# Designing a minibinder for an IS30 family transposase

The target is an IS30 family transposase from Porphyromonas somerae.

Target sequence: RHQLKHRKRYVGSGSRTLIPDRVSIHERPPEADGSTFGDFEMDTIISAKSRAVILTIVERYSGQMFACKMKKGKDPKEISKTVVQLLAHCKGKIRSITTDNGSEFINHKHITEKLGVKVYFADPYSSWQKGTIEYSNKLLRQYLKKNEDFKDITNKQVLNYVQKINSRPRIKRQYKTPMTVWLENNK

Starting binder: MKKTPDELADEFAEKEKKAIAKLNDDDDDDDDLIELIEALASEFRASLGDAKNRELFSKFLKSFQ

Structure prediction before any mutation:
Amino acid sequence: RHQLKHRKRYVGSGSRTLIPDRVSIHERPPEADGSTFGDFEMDTIISAKSRAVILTIVERYSGQMFACKMKKGKDPKEISKTVVQLLAHCKGKIRSITTDNGSEFINHKHITEKLGVKVYFADPYSSWQKGTIEYSNKLLRQYLKKNEDFKDITNKQVLNYVQKINSRPRIKRQYKTPMTVWLENNK
Amino acid sequence: MKKTPDELADEFAEKEKKAIAKLNDDDDDDDDLIELIEALASEFRASLGDAKNRELFSKFLKSFQ
Repeated sequence: RHQLKHRKRYVGSGSRTLIPDRVSIHERPPEADGSTFGDFEMDTIISAKSRAVILTIVERYSGQMFACKMKKGKDPKEISKTVVQLLAHCKGKIRSITTDNGSEFINHKHITEKLGVKVYFADPYSSWQKGTIEYSNKLLRQYLKKNEDFKDITNKQVLNYVQKINSRPRIKRQYKTPMTVWLENNK
Repeated sequence: MKKTPDELADEFAEKEKKAIAKLNDDDDDDDDLIELIEALASEFRASLGDAKNRELFSKFLKSFQ
């Protein structure tokens, strides 16, 4: 009848990534739910074979996708710098950024400092909390499969695929494309 | 006053360069940044054959901080 003893041992030992000053998704404002413009998700796509890394970002309301091939793999400083570069044109229009607990996102305070937005971290093993980017990454992977190995892919090639994804009419958006919805809301 | 897709894309690239420079005081000289900005501008330009998108993009550029 001492159930509390077992719980203490797992709280400290279950963490795989220590993220300093982590801000839980449960602290995200309830209005930051993707029903209006300004809620972003970010993730990485990693080739199992070549270990190539593509950073991906999606704005949840429009479905607009951004991406960049990373030159230093999952290096957190390069990741955080690239997020800022990809979203600089959105500064002041970003309500939230949500991501998983990957070690590549440990430098999240840099993003907050530069863009003025908190980065919220999903619960461990809870990929459904980032459903929009999971879907967008699935679409991008279909294009990436057409290359035998995306180790040598360029940012121009990646953004050509992203452009096709951003130009696809979406039933959920009254058959508008993500690009059109994005432009309508970035006034 | 109507700008071409090339002119709009060039304006985006210039504004994005300036915005990033203001955000990254310490590391503005990354050659990869120029390549990324030009790729983003090229992606936006691909959507600007449509007149509605050109109108919307022009308004977006005016709101660009």

All complexes here are modeled, and all binding outcomes are predictions rather than measurements.

## Helix 3 and the target's C-terminal end

In binder helix 3, Lys52 has no steady partner, while Leu56 rests on target Leu183 and Glu184. Were the binder to carry K52R/L56N, how would it fare against the starting design?

Likely far worse. No reliable complex emerges, and the start remains the running best. A shorter, polar asparagine probably covers target Leu183 poorly, though this design cannot separate the two substitutions.

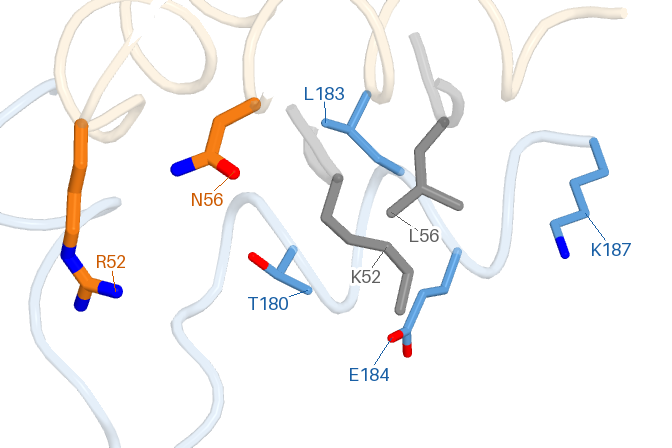
K52R/L56N is overlaid on the starting pose near target Leu183 and Glu184, with old side chains gray, new ones orange and target residues blue. Dashes in these pictures mark polar contacts in a single prediction; the text goes by what most predictions agree on, which may be fewer bonds.

Binder Ser63 hydrogen-bonds to target Lys93 and touches Lys187. If K52R/S63R were the only difference from the running best, would binding remain the same?

No, it is predicted to increase, and both substitutions carry forward. Arg52 only grazes target Glu184. Arg63 lies against target Lys93 and Lys187 and hydrogen-bonds to the Asn186 backbone, which may outweigh the like charge of Lys93. Binder Leu56 and Lys59 also reach Lys187, and binder Glu43 meets target Met179. Neither substitution can claim the gain alone, but tolerance of Arg52 points to L56N as the earlier problem.

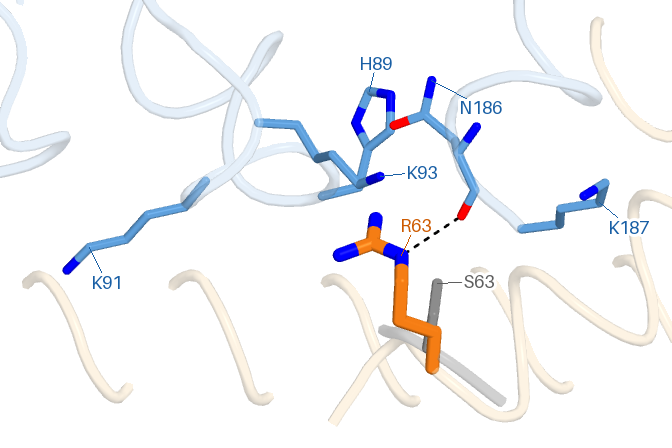
S63R is shown with target Lys93, Asn186 and Lys187.

## Around target Gln85, His89 and Gln163

Leu33, in binder helix 2, leans on target Gln85. Does L33M weaken binding?

No, predicted binding looks about the same, and leucine stays. Methionine keeps the Gln85 contact, suggesting that either nonpolar chain serves. A salt bridge appears between binder Asp30 and target Lys81, without evident benefit.

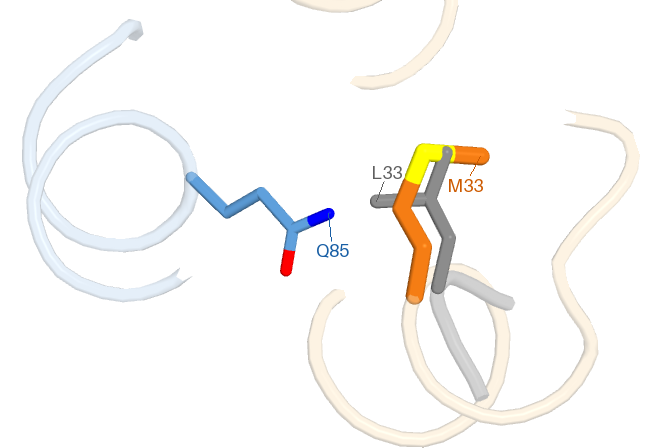
L33M is shown beside target Gln85.

Phe12, in binder helix 1, touches target His89. Glu43, in helix 2, contacts target Gln163 and Met179 and hydrogen-bonds to Asn166. Judge the F12Y/E43K design: does binding drop?

Yes, predicted binding drops sharply, with no dependable placement on the target, and the pair is discarded. The added hydroxyl may not fit beside His89, or the reversed charge may be unwelcome near Met179. Either could be responsible.

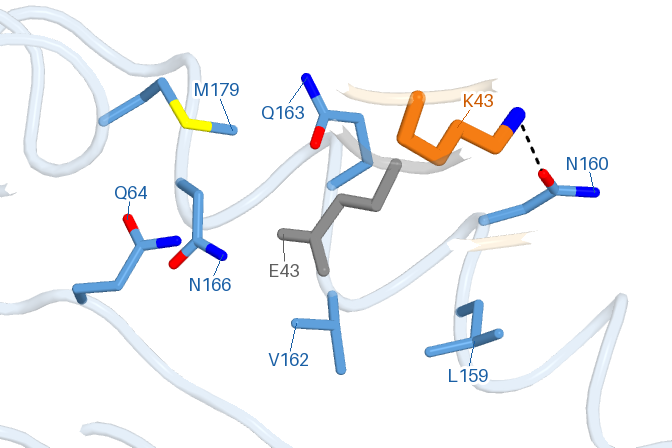
E43K is shown with target Gln163, Asn166 and Met179.

Binder Leu23, in helix 1, sits against target Ala88, Lys91 and Lys114, with a backbone hydrogen bond to Lys114. Arg63 contacts target Lys93, Asn186 and Lys187. In what direction, if any, would L23Q/R63E move binding?

Downward, by prediction, so neither is kept. Gln23 has no steady partner, and Glu63 retains only Lys187. Binder Glu16 also trades its hydrogen bond to target His89 for one to Gln85. Lost packing at either site may explain why placing an acid near lysines is not enough.

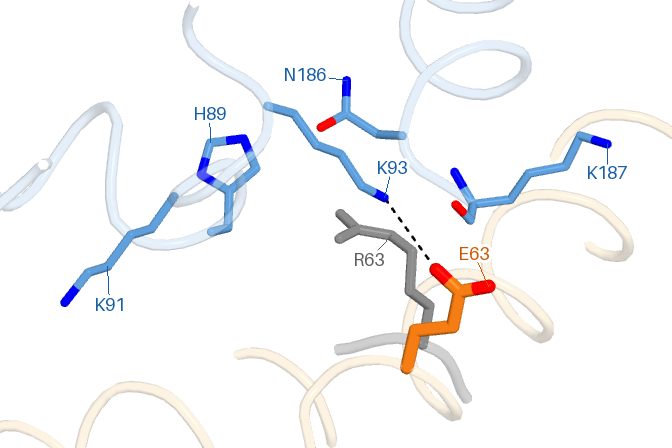
R63E is shown with target Lys93, Asn186 and Lys187.

Binder Ala19, in helix 1, just brushes target Ala88, while Phe60, in helix 3, presses against target His89 and Asn186. Could A19Y/F60Q cost the binder some of its grip?

Yes, the predicted grip loosens greatly. The model cannot settle on a complex, and the running best stands. Tyrosine may crowd a space suited to alanine, while glutamine gives up an aromatic surface beside His89.

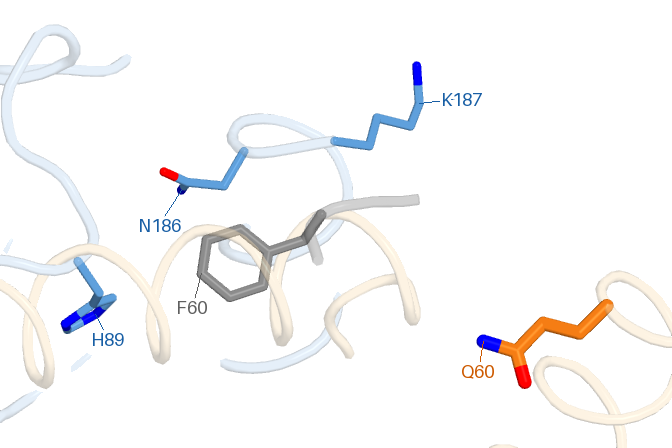
F60Q is overlaid on the running best's pose near target His89 and Asn186.

## Contacts with target Met179, His89 and Lys71

Along binder helix 2, Leu33 meets target Gln85 and Phe44 meets target Met179. With L33Q/F44Y, how would the binder compare with the running best?

Likely far worse, with no convincing bound arrangement, so both are set aside. Each puts a polar group on a nonpolar side chain's site, which can be costly if it is buried without a hydrogen-bond partner. Their separate effects are unknown.

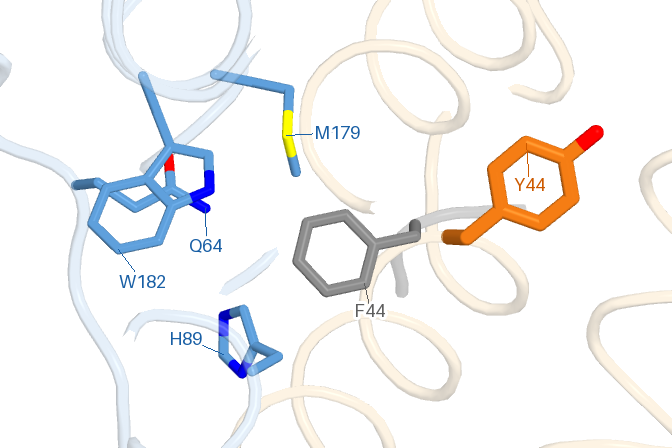
F44Y is overlaid on the running best's pose near target Met179 and Trp182.

Binder Phe44 and Phe60 supply rings against target Met179 and His89, respectively. If F44G/F60E were the only change, would binding remain the same?

No, it is expected to fall steeply. No reliable complex forms, and both rings stay. Glycine probably leaves a cavity and destabilizes helix 2, while glutamate brings charge into a packed site.

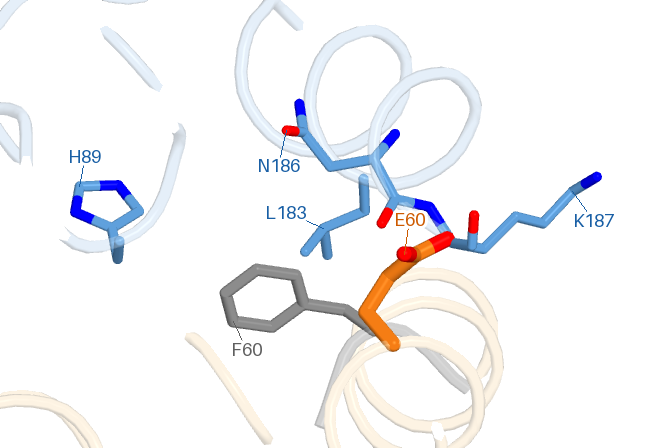
F60E is overlaid on the running best's pose near target His89, Leu183 and Asn186.

Binder Glu43 reaches target Gln163, Asn166 and Met179. Does E43A weaken binding?

No, binding looks essentially unaffected in the prediction, and the running best is unchanged. Alanine only skims Gln163, and the Asn166 hydrogen bond is gone. Glutamate apparently adds little overall, perhaps because shedding its surrounding water costs as much as its contacts return.

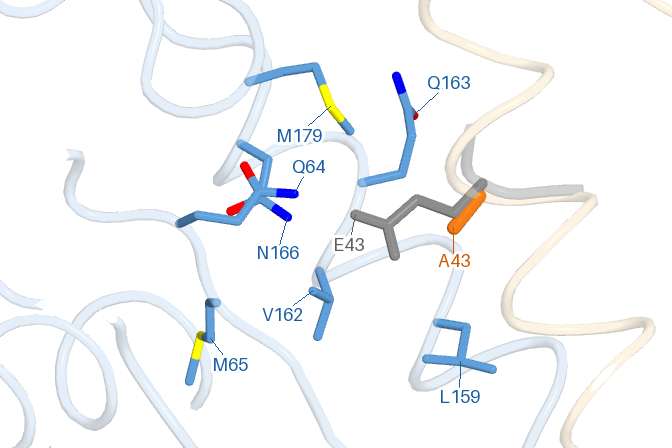
E43A is shown with target Gln163, Asn166 and Met179.

Glu16, in binder helix 1, lies against target His89 and hydrogen-bonds to its backbone. Judge E16A: does binding drop?

Yes, it drops in the model, so glutamate stays. Alanine makes no lasting contact, and binder Glu43 also loses target Met179. Unlike Glu43, this glutamate seems to earn its place, probably by fastening helix 1 to the His89 loop.

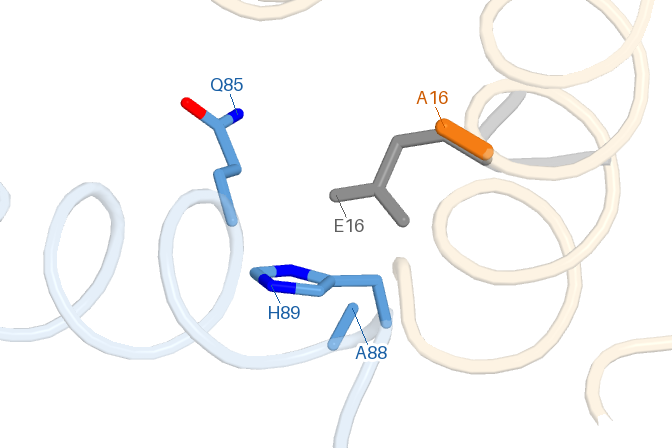
E16A is shown with target Gln85, Ala88 and His89.

In binder helix 2, Asp32 forms a salt bridge with target Lys71, and Phe44 touches target Met179. Which way, if any, would D32P/F44G move binding?

Steeply downward, by prediction. The binder finds no clear position, and the pair is dropped. Proline removes the charge pairing and restricts the backbone, while glycine removes the ring, so both are plausible causes.

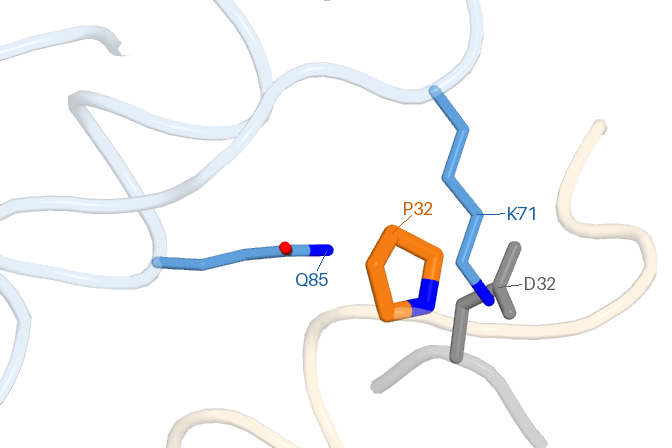
D32P is overlaid on the running best's pose near target Lys71 and Gln85.

## Packing along helices 2 and 3

Binder Phe60 sits against target His89 and Asn186. Could F60H, on its own, cost some grip?

Yes, the predicted loss is large, leaving no trustworthy complex, and phenylalanine is retained. Histidine is aromatic but smaller and more polar, so a ring alone seems insufficient. This also makes position 60 a likely contributor to the losses with F60Q and F60E.

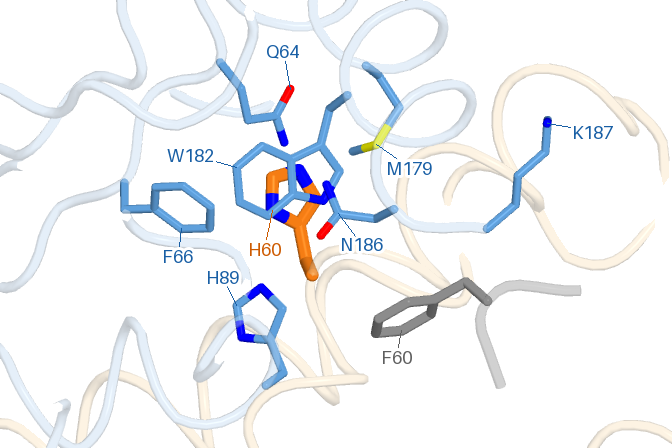
F60H is overlaid on the running best's pose near target His89, Trp182 and Asn186.

Leu36, in binder helix 2, nestles against target Cys68 and Leu86. Were the binder to carry L36K, how would it fare?

Likely far worse than the running best, which stays. No bound arrangement is modeled with confidence. This patch is nonpolar, and lysine would probably bury a charge with nothing to balance it.

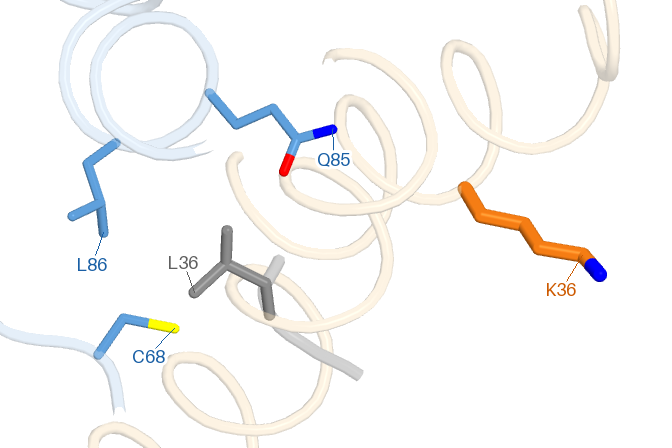
L36K is overlaid on the running best's pose near target Cys68 and Leu86.

Binder Leu33 touches target Gln85, and Leu56 covers target Leu183, Glu184 and Lys187. With L33P/L56E as the only difference, would binding remain the same?

No, it is predicted to decrease greatly, without a settled complex, and both leucines remain. Proline may disrupt helix 2. Glutamate would put charge against Leu183 and near the like-charged Glu184. Either could explain the loss.

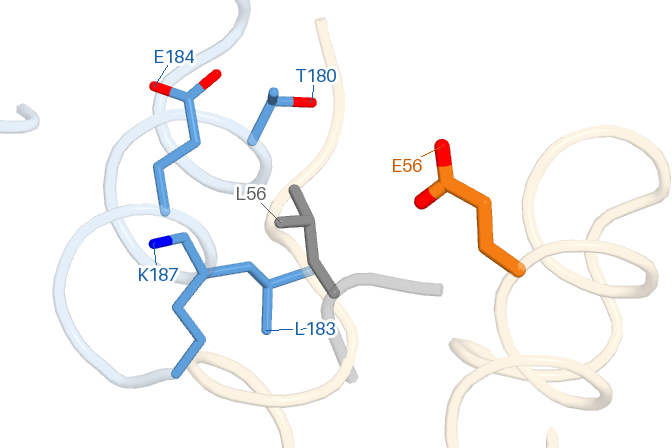
L56E is overlaid on the running best's pose near target Leu183, Glu184 and Lys187.

Does F60W, which enlarges the binder's ring against target His89 and Asn186, weaken binding?

Yes, severely, according to the prediction. No credible complex emerges, and Phe60 stays. Tryptophan is probably too bulky. Together with the histidine result, this suggests a site selective for both shape and nonpolar character.

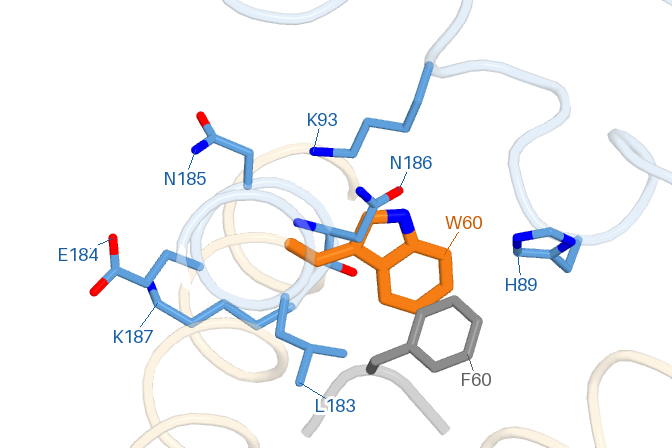
F60W is overlaid on the running best's pose near target His89, Asn186 and Lys187.

## Near target Lys71, Lys93 and Gln163

Binder Asp32 pairs with target Lys71. Judge D32W: does binding drop?

Yes, predicted binding falls, and aspartate is kept. Tryptophan touches target Cys68, Lys71 and Thr82 but cannot form the salt bridge. The broader contact apparently fails to replace the charge pairing.

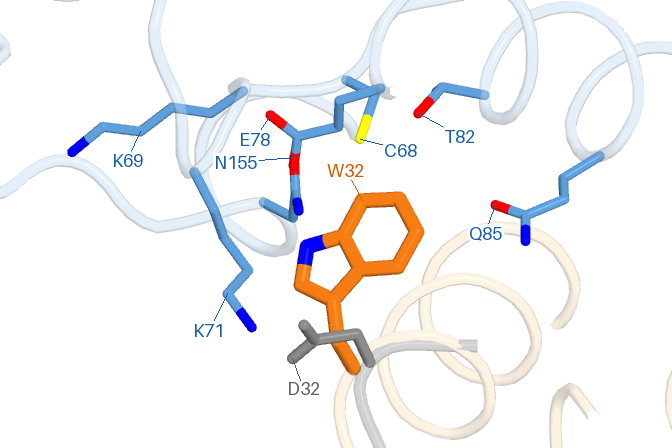
D32W is shown with target Cys68, Lys71 and Thr82.

Arg63, near the end of binder helix 3, lies along target Lys93 and Lys187 and hydrogen-bonds to the Asn186 backbone. In what direction, if any, would R63P move binding?

Far downward in the model, which finds no reliable placement, so arginine stays. Proline loses the long side chain and cannot donate a helical backbone hydrogen bond. It may distort the turn holding binder Phe60 and Phe64 against target His89.

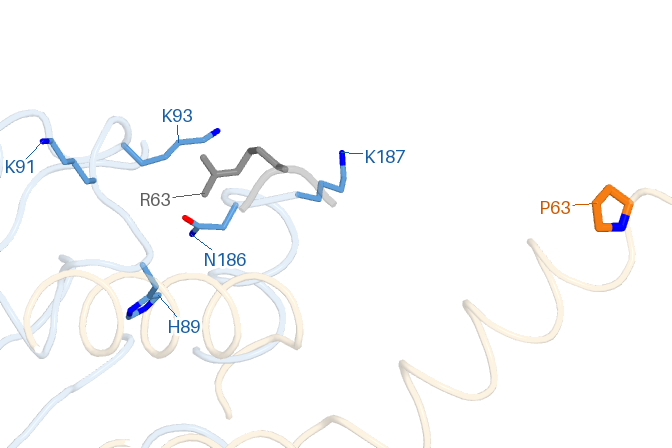
R63P is overlaid on the running best's pose near target His89, Lys93 and Asn186.

Binder Glu43 touches target Gln163 and Met179 and hydrogen-bonds to Asn166. Could E43M cost the binder some of its grip?

No, the predicted grip tightens, and this becomes the running best. Methionine contacts target Phe66, Leu159 and Gln163, while binder Ala39 gains target Asn155. Since alanine merely matches glutamate, the benefit probably comes from reaching this nonpolar patch rather than from removing charge alone.

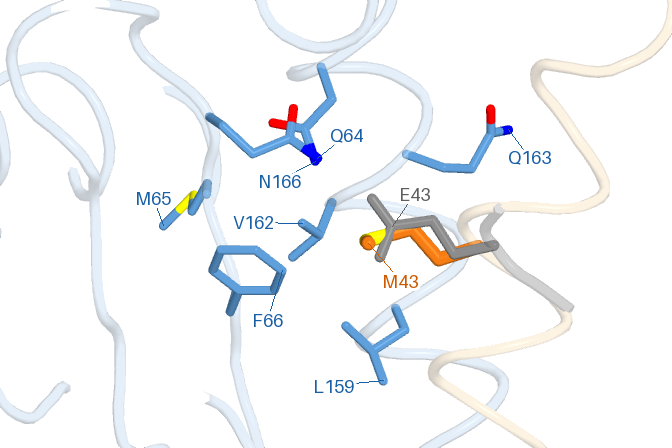
E43M is shown with target Phe66, Leu159 and Gln163.

## What the target wants

The best design carries E43M/K52R/S63R and is predicted to bind far better than the start, with a confidently modeled interface.

Its sequence is: MKKTPDELADEFAEKEKKAIAKLNDDDDDDDDLIELIEALASMFRASLGDARNRELFSKFLKRFQ

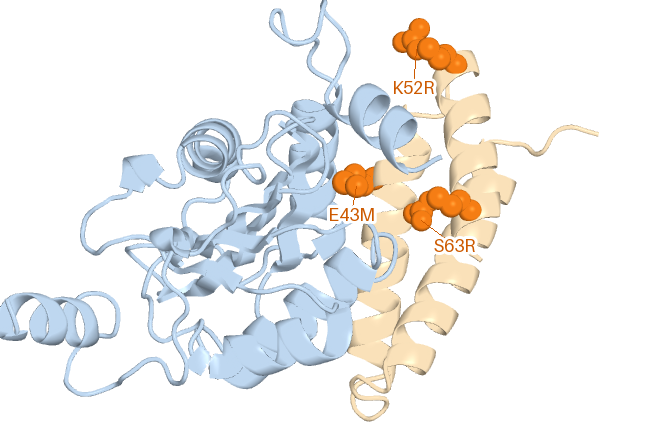
The final complex shows the target in pale blue, the binder in pale orange and the changed side chains as orange spheres.

The predictions favor nonpolar packing along binder helices 2 and 3. The clearest preferences are Phe60 against target His89 and Asn186, Leu36 against target Cys68 and Leu86, and Met43 against target Phe66 and Leu159. Binder position 33 accepts leucine or methionine. Binder Phe12, Ala19, Leu23, Phe44 and Leu56 seem worth keeping, though they are only tested in paired substitutions.

Among polar contacts, the predictions favor binder Glu16 at the target's His89 backbone and binder Asp32 opposite target Lys71. Binder Arg63 appears suited to the target's Asn186 backbone, although its gain comes together with Arg52.

They disfavor a buried charge at binder position 36, a smaller polar ring or a larger ring at 60, and proline at 63. More tentatively, they argue against glycine or proline in helix 2 and polar replacements for its nonpolar contacts or for Leu56.